# Tuning a minibinder against a Mangrovimonas metallophosphoesterase

The target was this sequence from a Mangrovimonas futianensis metallophosphoesterase, possibly a single domain of it: MIEVWFTSDLHLGHKNILVYEKEARPFETVEEMNETLISNWNNTVRTSDIVFCLGDFAFGRSNVDLAARLNGRKRLVMGNHDVYNNNVYLQYFEKLFGAHFWKRCILT

The starting design was an 89-residue minibinder: SIMFMVRPRPDDDDGLVEAFDEALKRMDGLPSEDFEELSSLLQALGRLMSKAERKRGDPEAVKRFERAAERMARALEKKGIKTTFELVN

Co-folded model of the target and the binder:
Amino acid sequence: MIEVWFTSDLHLGHKNILVYEKEARPFETVEEMNETLISNWNNTVRTSDIVFCLGDFAFGRSNVDLAARLNGRKRLVMGNHDVYNNNVYLQYFEKLFGAHFWKRCILT
Amino acid sequence: SIMFMVRPRPDDDDGLVEAFDEALKRMDGLPSEDFEELSSLLQALGRLMSKAERKRGDPEAVKRFERAAERMARALEKKGIKTTFELVN
């Protein structure tokens, strides 16, 4: 039996989020935040499970590669800050959605 | 990070994943008339998850998220897909 998970707005590697969301993300460094988010995900998601990540996965190209450390069969609904070429994400995500939605939203 | 689980009945695993994949194709502008409601709920759910995380401990943010999850369960049930939902912190 598989489980289907939804999560959003991980912001892996996003230093400034520690200032913007200090109460919700009480970490001293972005590295500490990343490790905690990865640990929480892997303690919850099994390798057979499916995860829909609902946007804003990672900031900085190299931080997309942290997806390799996350359990499960992953799909990404691309948010405004998921800006790299599709082939970067498809190394780790089975499916991508919303690339055209991001372009439509940037004007507002 | 807040996570939200949808557990399909054993017979319905493929149906659940297909329903979500089809709903998400709607966000890419592809034809998916039967999944427009689910697509709208997934977009709303993403925004509500972000808000609930930013406003941790705000009962109204959690309540709005829970109402969206219940609407998603009903939309899936209209397509013959029975699920249970569980919020996991």

The binder's first strand paired with the target strand running from E3 to T7. Its first helix lay across a hydrophobic patch formed by the target's V4, F6, I50, F52, V77 and F97, with R75 and K95 at the edge. Its second helix reached the target's F6, D9 and E21.

All structures and binding effects here are computed predictions, and none was measured. Each variant was built on the best design so far, the baseline.

## E53P

Grafting E53P onto the baseline loosened its predicted grip. E53, in the binder's second helix, had only grazed the target's A24 and R25, and the variant could not be placed reliably. Proline lacks a backbone NH, so it may have distorted the helix.

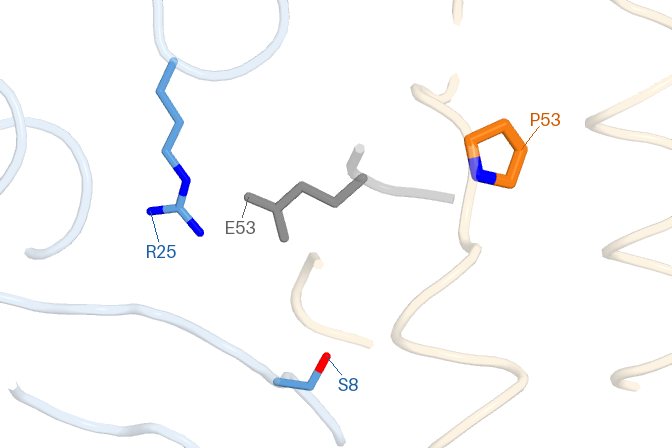
E53P overlaid on the earlier pose near target S8 and R25, with the old side chain gray, the new one orange and target residues blue. Throughout, dashed lines are the polar contacts of just the one model drawn; the description keeps to bonds found in a majority of the models.

## L24F

Introduced into the baseline, L24F produced a predicted gain in binding. Leucine, in the first helix, had rested on the target's F52, V77 and F97. Phenylalanine kept those and added F6 and L54, so its longer reach probably suited this hydrophobic patch. The mutation was kept.

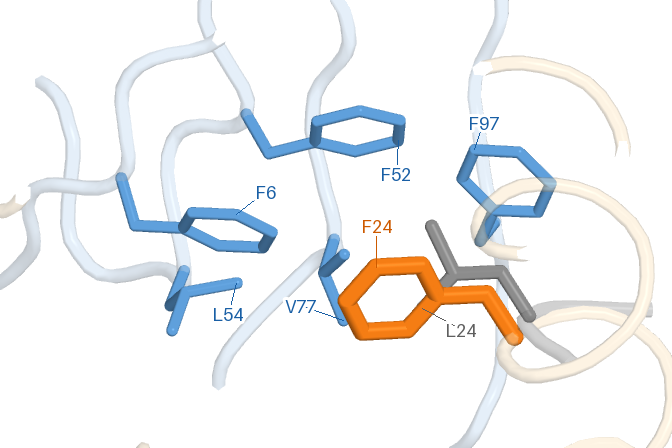
L24F among target F6, F52, L54, V77 and F97.

## R7E

For R7E, the call was weaker predicted binding than the baseline. Arginine, on the first strand, had formed a salt bridge with the target's E3. Glutamate still touched target M1 but put a negative charge beside E3, likely turning attraction into repulsion.

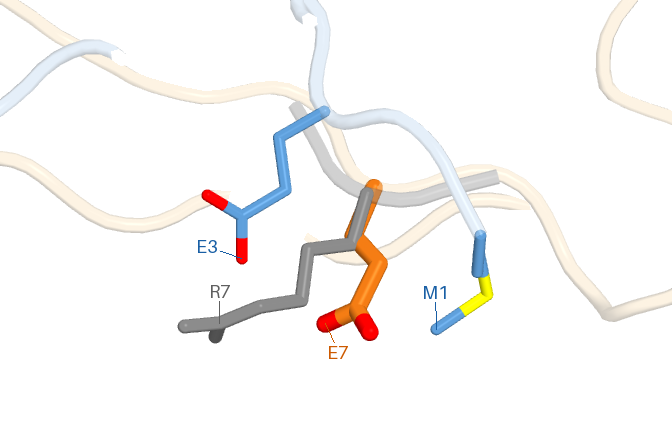
R7E beside target M1 and E3.

## Q43W

One would expect the Q43W variant to bind more weakly than the baseline. Glutamine, in the second helix, had leaned on the target's F101. Tryptophan may have been too bulky there, though the variant gave no trustworthy pose to check.

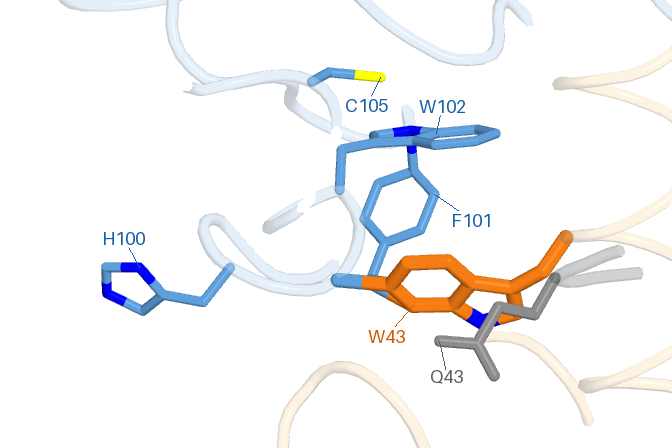
Q43W near target H100, F101, W102 and C105.

## M3F

With M3F, the binder was predicted to outperform the baseline. Methionine, on the first strand, had nestled against the target's W5, T7, T44 and V45. Phenylalanine also reached W41, and a ring between tryptophans plausibly filled the space better. It was carried forward, although binder M27 and D28 lost some contacts.

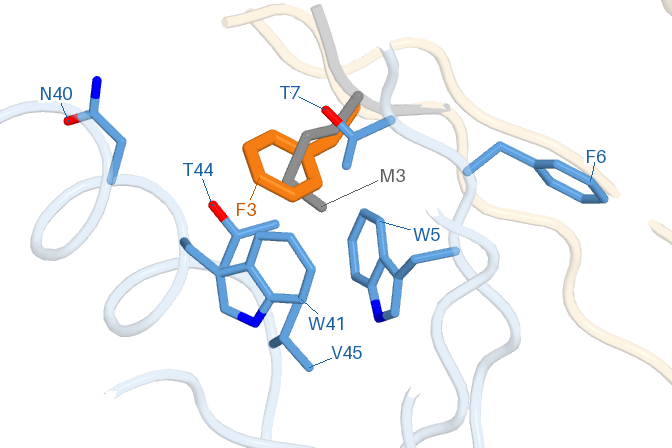
M3F with target W5, T7, W41, T44 and V45.

## M5R/R26A/A68I

Set against the baseline, M5R/R26A/A68I was a stronger binder in the prediction. On the first strand, arginine preserved methionine's packing against the target's E3 and W5 and added a salt bridge to E3. Binder positions 26, in a loop, and 68, in the third helix, had no lasting target contact before or after. The charge pair may have helped, but no mutation was tested alone. All three were kept.

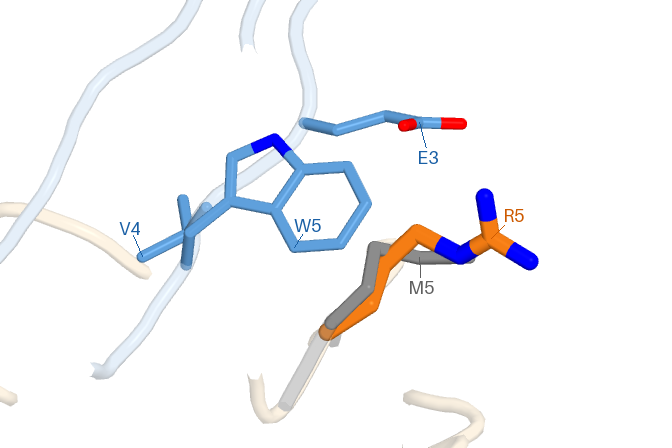
M5R beside target E3, V4 and W5.

## F24M

Grafting F24M onto the baseline left its predicted grip about the same. Methionine held the target's F52, V77 and F97 but gave up F6 and L54. Leucine had touched the same residues and trailed phenylalanine, so contacts alone did not explain the tie. Perhaps methionine's long, flexible chain fitted the patch better than leucine. F24 stayed.

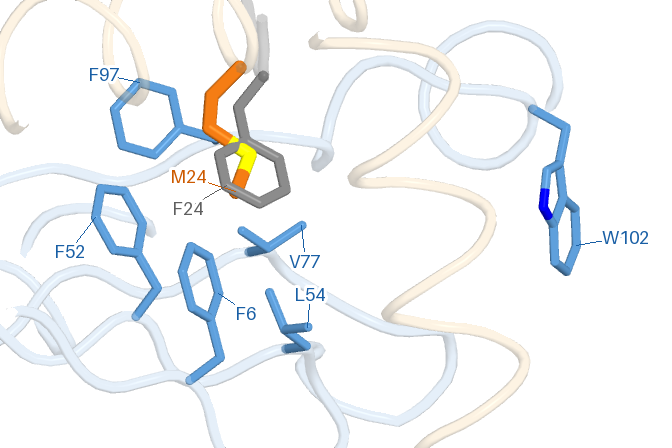
F24M among target F6, F52, L54, V77 and F97.

## D28Q

D28Q produced no clear change in predicted binding. In the loop after the first helix, both side chains hydrogen-bonded to the backbone of target G98, suggesting that the charge was dispensable. Glutamine added packing on target F97 and G98, but binder E53 lost a salt bridge to target R25. The baseline stood.

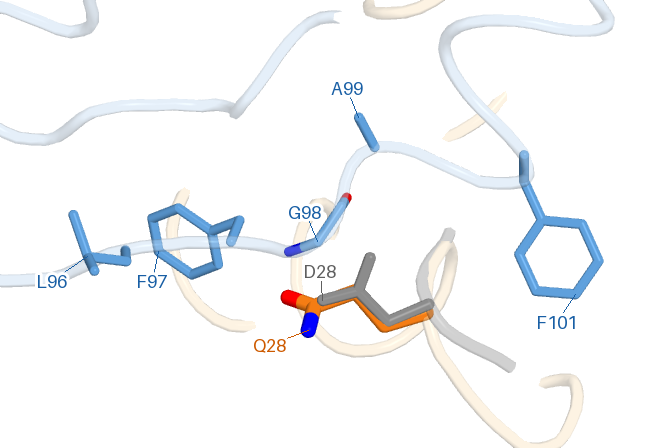
D28Q near target F97, G98 and A99.

## R7G/V17W/R47Y

Predicted binding for R7G/V17W/R47Y fell far below the baseline, and the pose was uncertain. Previously, binder R7 had paired with target E3, V17 in the first helix had touched I50, and R47 in the second had touched C105. Losing the salt bridge or crowding in large rings could each have hurt.

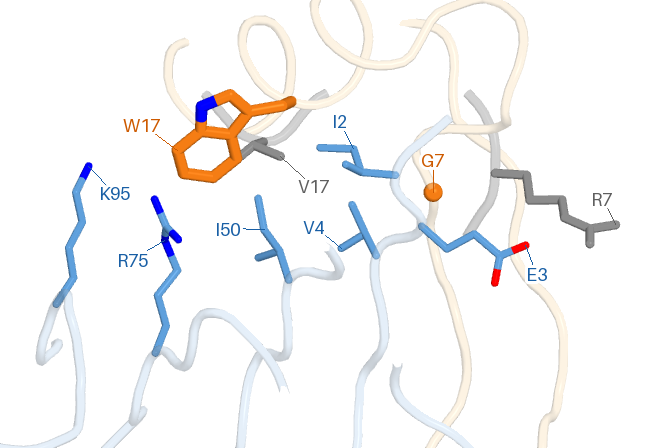
V17W and R7G overlaid on the earlier pose near target E3, I50, R75 and K95.

## L45N

The L45N variant would be expected to bind far more weakly than the baseline. Leucine, in the second helix, had packed against the target's F6. No dependable pose emerged with asparagine, whose polar amide was probably a poor match for that greasy surface.

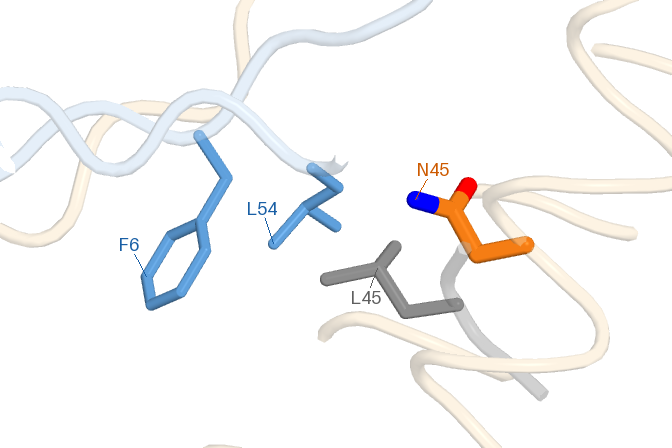
L45N beside target F6 and L54.

## V6M/V17A/D21T

With V6M/V17A/D21T, the binder was predicted to underperform the baseline badly. Methionine maintained the strand's backbone bond to target V4. In the first helix, however, alanine lost target I50, and threonine lost aspartate's salt bridges to R75 and K95 along with its packing on F97. The pose shifted, and binder F20 came off target F6 and F52. The helix may have lost its anchors, though the blame could not be divided.

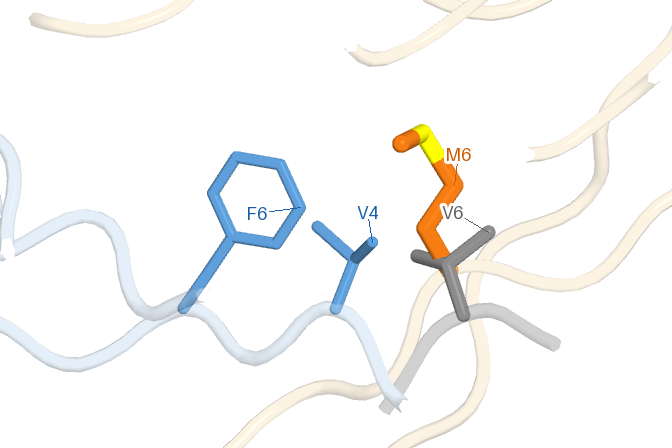
V6M beside target V4 and F6.

## D28P

The D28P variant was a stronger predicted binder than the baseline. Proline gave up the hydrogen bond to target G98 and settled against R104. Meanwhile binder F24 reached target F101, and binder Q43 bonded to that residue's backbone. Proline may have stiffened the loop in a useful shape, which neither aspartate nor glutamine would do. It was kept.

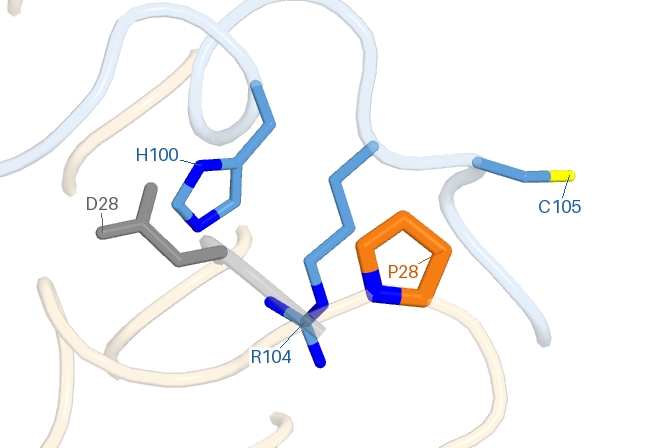
D28P near target H100, R104 and C105, with the old binder overlaid on the new pose.

## S39Q

Grafting on S39Q left the predicted grip essentially unchanged. In the second helix, serine's hydrogen bond to target R104 was traded for glutamine's packing on F101. The two may have been worth about the same, and serine stayed.

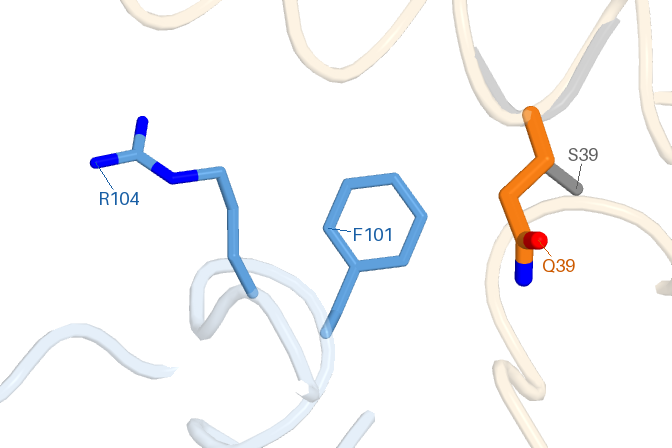
S39Q near target F101 and R104.

## Q43M/A52L/P59E

Introducing Q43M/A52L/P59E produced a large predicted loss in binding. Methionine packed on the target's F101, R104 and C105, but lost glutamine's contact with I106 and its hydrogen bond to the F101 backbone. Binder positions 52 and 59, in the second and third helices, made no stable target contact either way. The missing bond was a plausible cause, but so were effects on the binder's own fold.

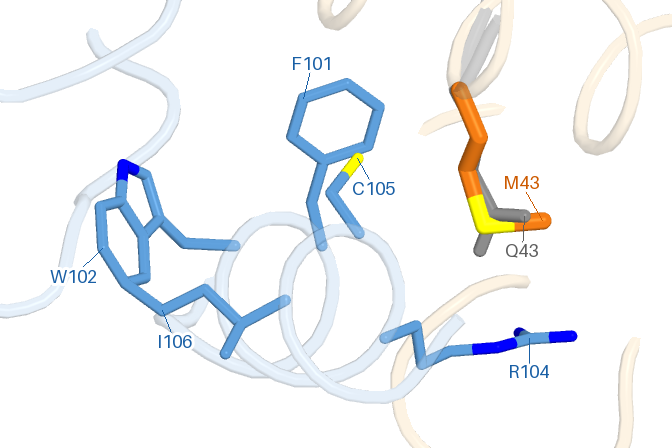
Q43M near target F101, R104, C105 and I106.

## M27E/S40R/F85V

For M27E/S40R/F85V, the call was better predicted binding than the baseline. In the second helix, arginine packed on target I106, which serine had only brushed. Loop position 27 lost its contact with target H100, and position 85, on the second strand, had none to lose. Binder E36, L45 and M49 gained target I106, L54 and S8 respectively, while binder R5's salt bridge and S50's hydrogen bond disappeared. This mixed picture singled out no cause, and all three mutations were carried forward.

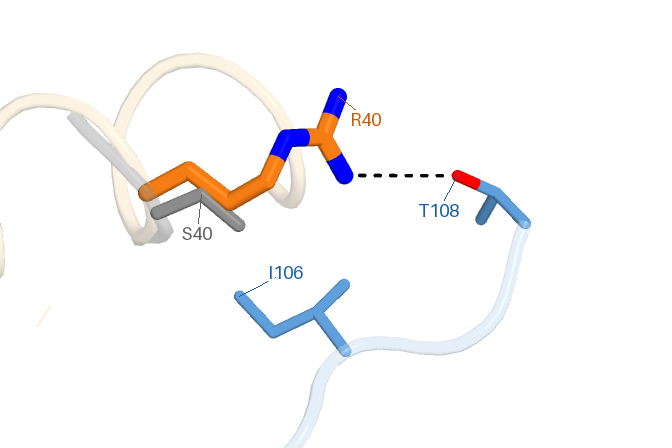
S40R near target I106 and T108.

## R40S

One would expect the reversion R40S to bind about as tightly as the baseline. Serine now packed on target I106 too. Arginine therefore seemed unnecessary for the previous gain, which pointed toward M27E, F85V or both. The baseline retained R40.

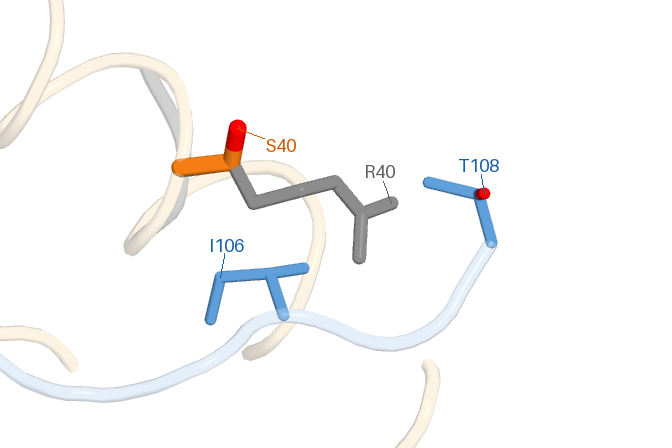
R40S near target I106 and T108.

## L45F

With L45F, the binder was predicted to underperform the baseline. Leucine had touched the target's F6 and L54, whereas phenylalanine touched only F6. Binder F4 and M49 also lost packing, although some polar contacts returned. Together with L45N, this suggested a spot that needed both hydrophobicity and leucine's size and shape.

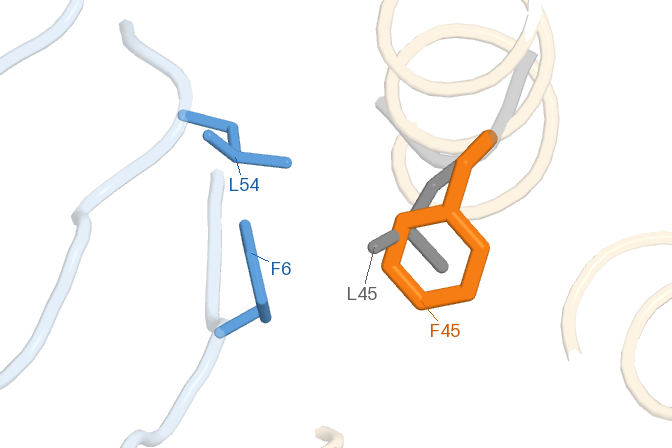
L45F beside target F6 and L54.

## F4Y/L42M/Q43A

Against the baseline, F4Y/L42M/Q43A was a much weaker predicted binder. Tyrosine preserved the strand's contacts with target F6, and methionine, in the second helix, kept F6 and added F101. Alanine touched target F101 and C105 but forfeited glutamine's hydrogen bonds to the F101 and R104 backbone. That echoed the Q43M variant, though neither isolated position 43.

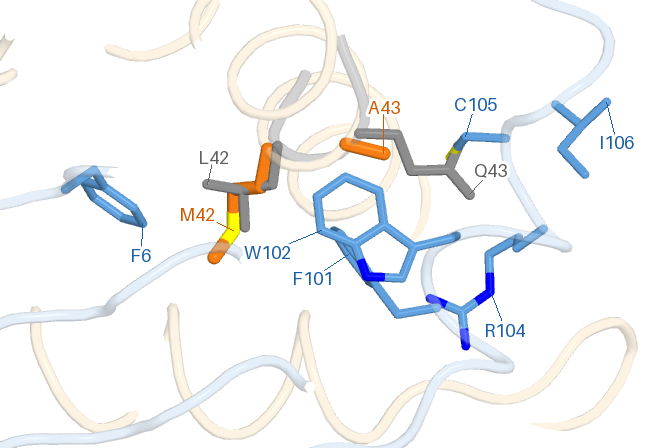
Q43A and L42M near target F6, F101, R104 and C105.

## R5S/L16Y/E53D

Grafting R5S/L16Y/E53D onto the baseline greatly loosened its predicted grip. Serine retained target W5 but no longer reached E3. Tyrosine, in the first helix, stayed on target V4 and added a hydrogen bond to the I2 backbone. Aspartate kept the salt bridge to target R25 but sat close to the like-charged E21. Lost packing, crowding and repulsion could all have contributed.

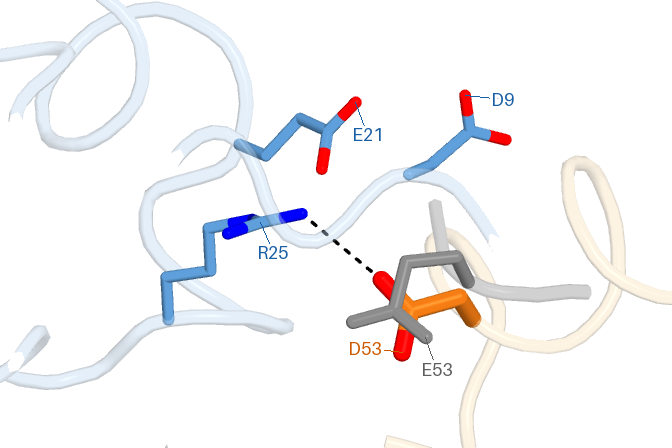
E53D near target D9, E21 and R25.

## The final design

The best design carried M3F/M5R/L24F/R26A/M27E/D28P/S40R/A68I/F85V. It was predicted to bind far better than the start, with a confidently modelled interface.

Its sequence was: SIFFRVRPRPDDDDGLVEAFDEAFKAEPGLPSEDFEELSRLLQALGRLMSKAERKRGDPEAVKRFERIAERMARALEKKGIKTTVELVN

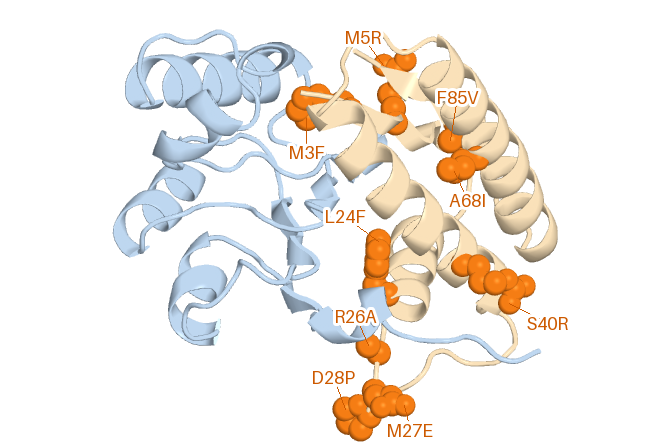
The final complex, with the target pale blue, the binder pale orange and the side chains that differ from the start as orange spheres.

## What this target wants

The predictions favor a binder strand paired with the target's V4 and F6, with phenylalanine at binder position 3 facing target W5 and W41. Binder position 7 prefers arginine opposite target E3.

The patch around target F6 and F52 calls for hydrophobic side chains, including binder F20, phenylalanine or methionine at 24, and leucine at 45. Proline is favored at loop position 28. On less direct evidence, binder D21 is worth keeping for target R75 and K95, and Q43 for the backbone around target F101. Binder positions 39 and 40 tolerated the swaps tried.

The predictions argue against a negative charge at binder position 7, proline at helix position 53, tryptophan at 43, and a polar or aromatic residue at 45.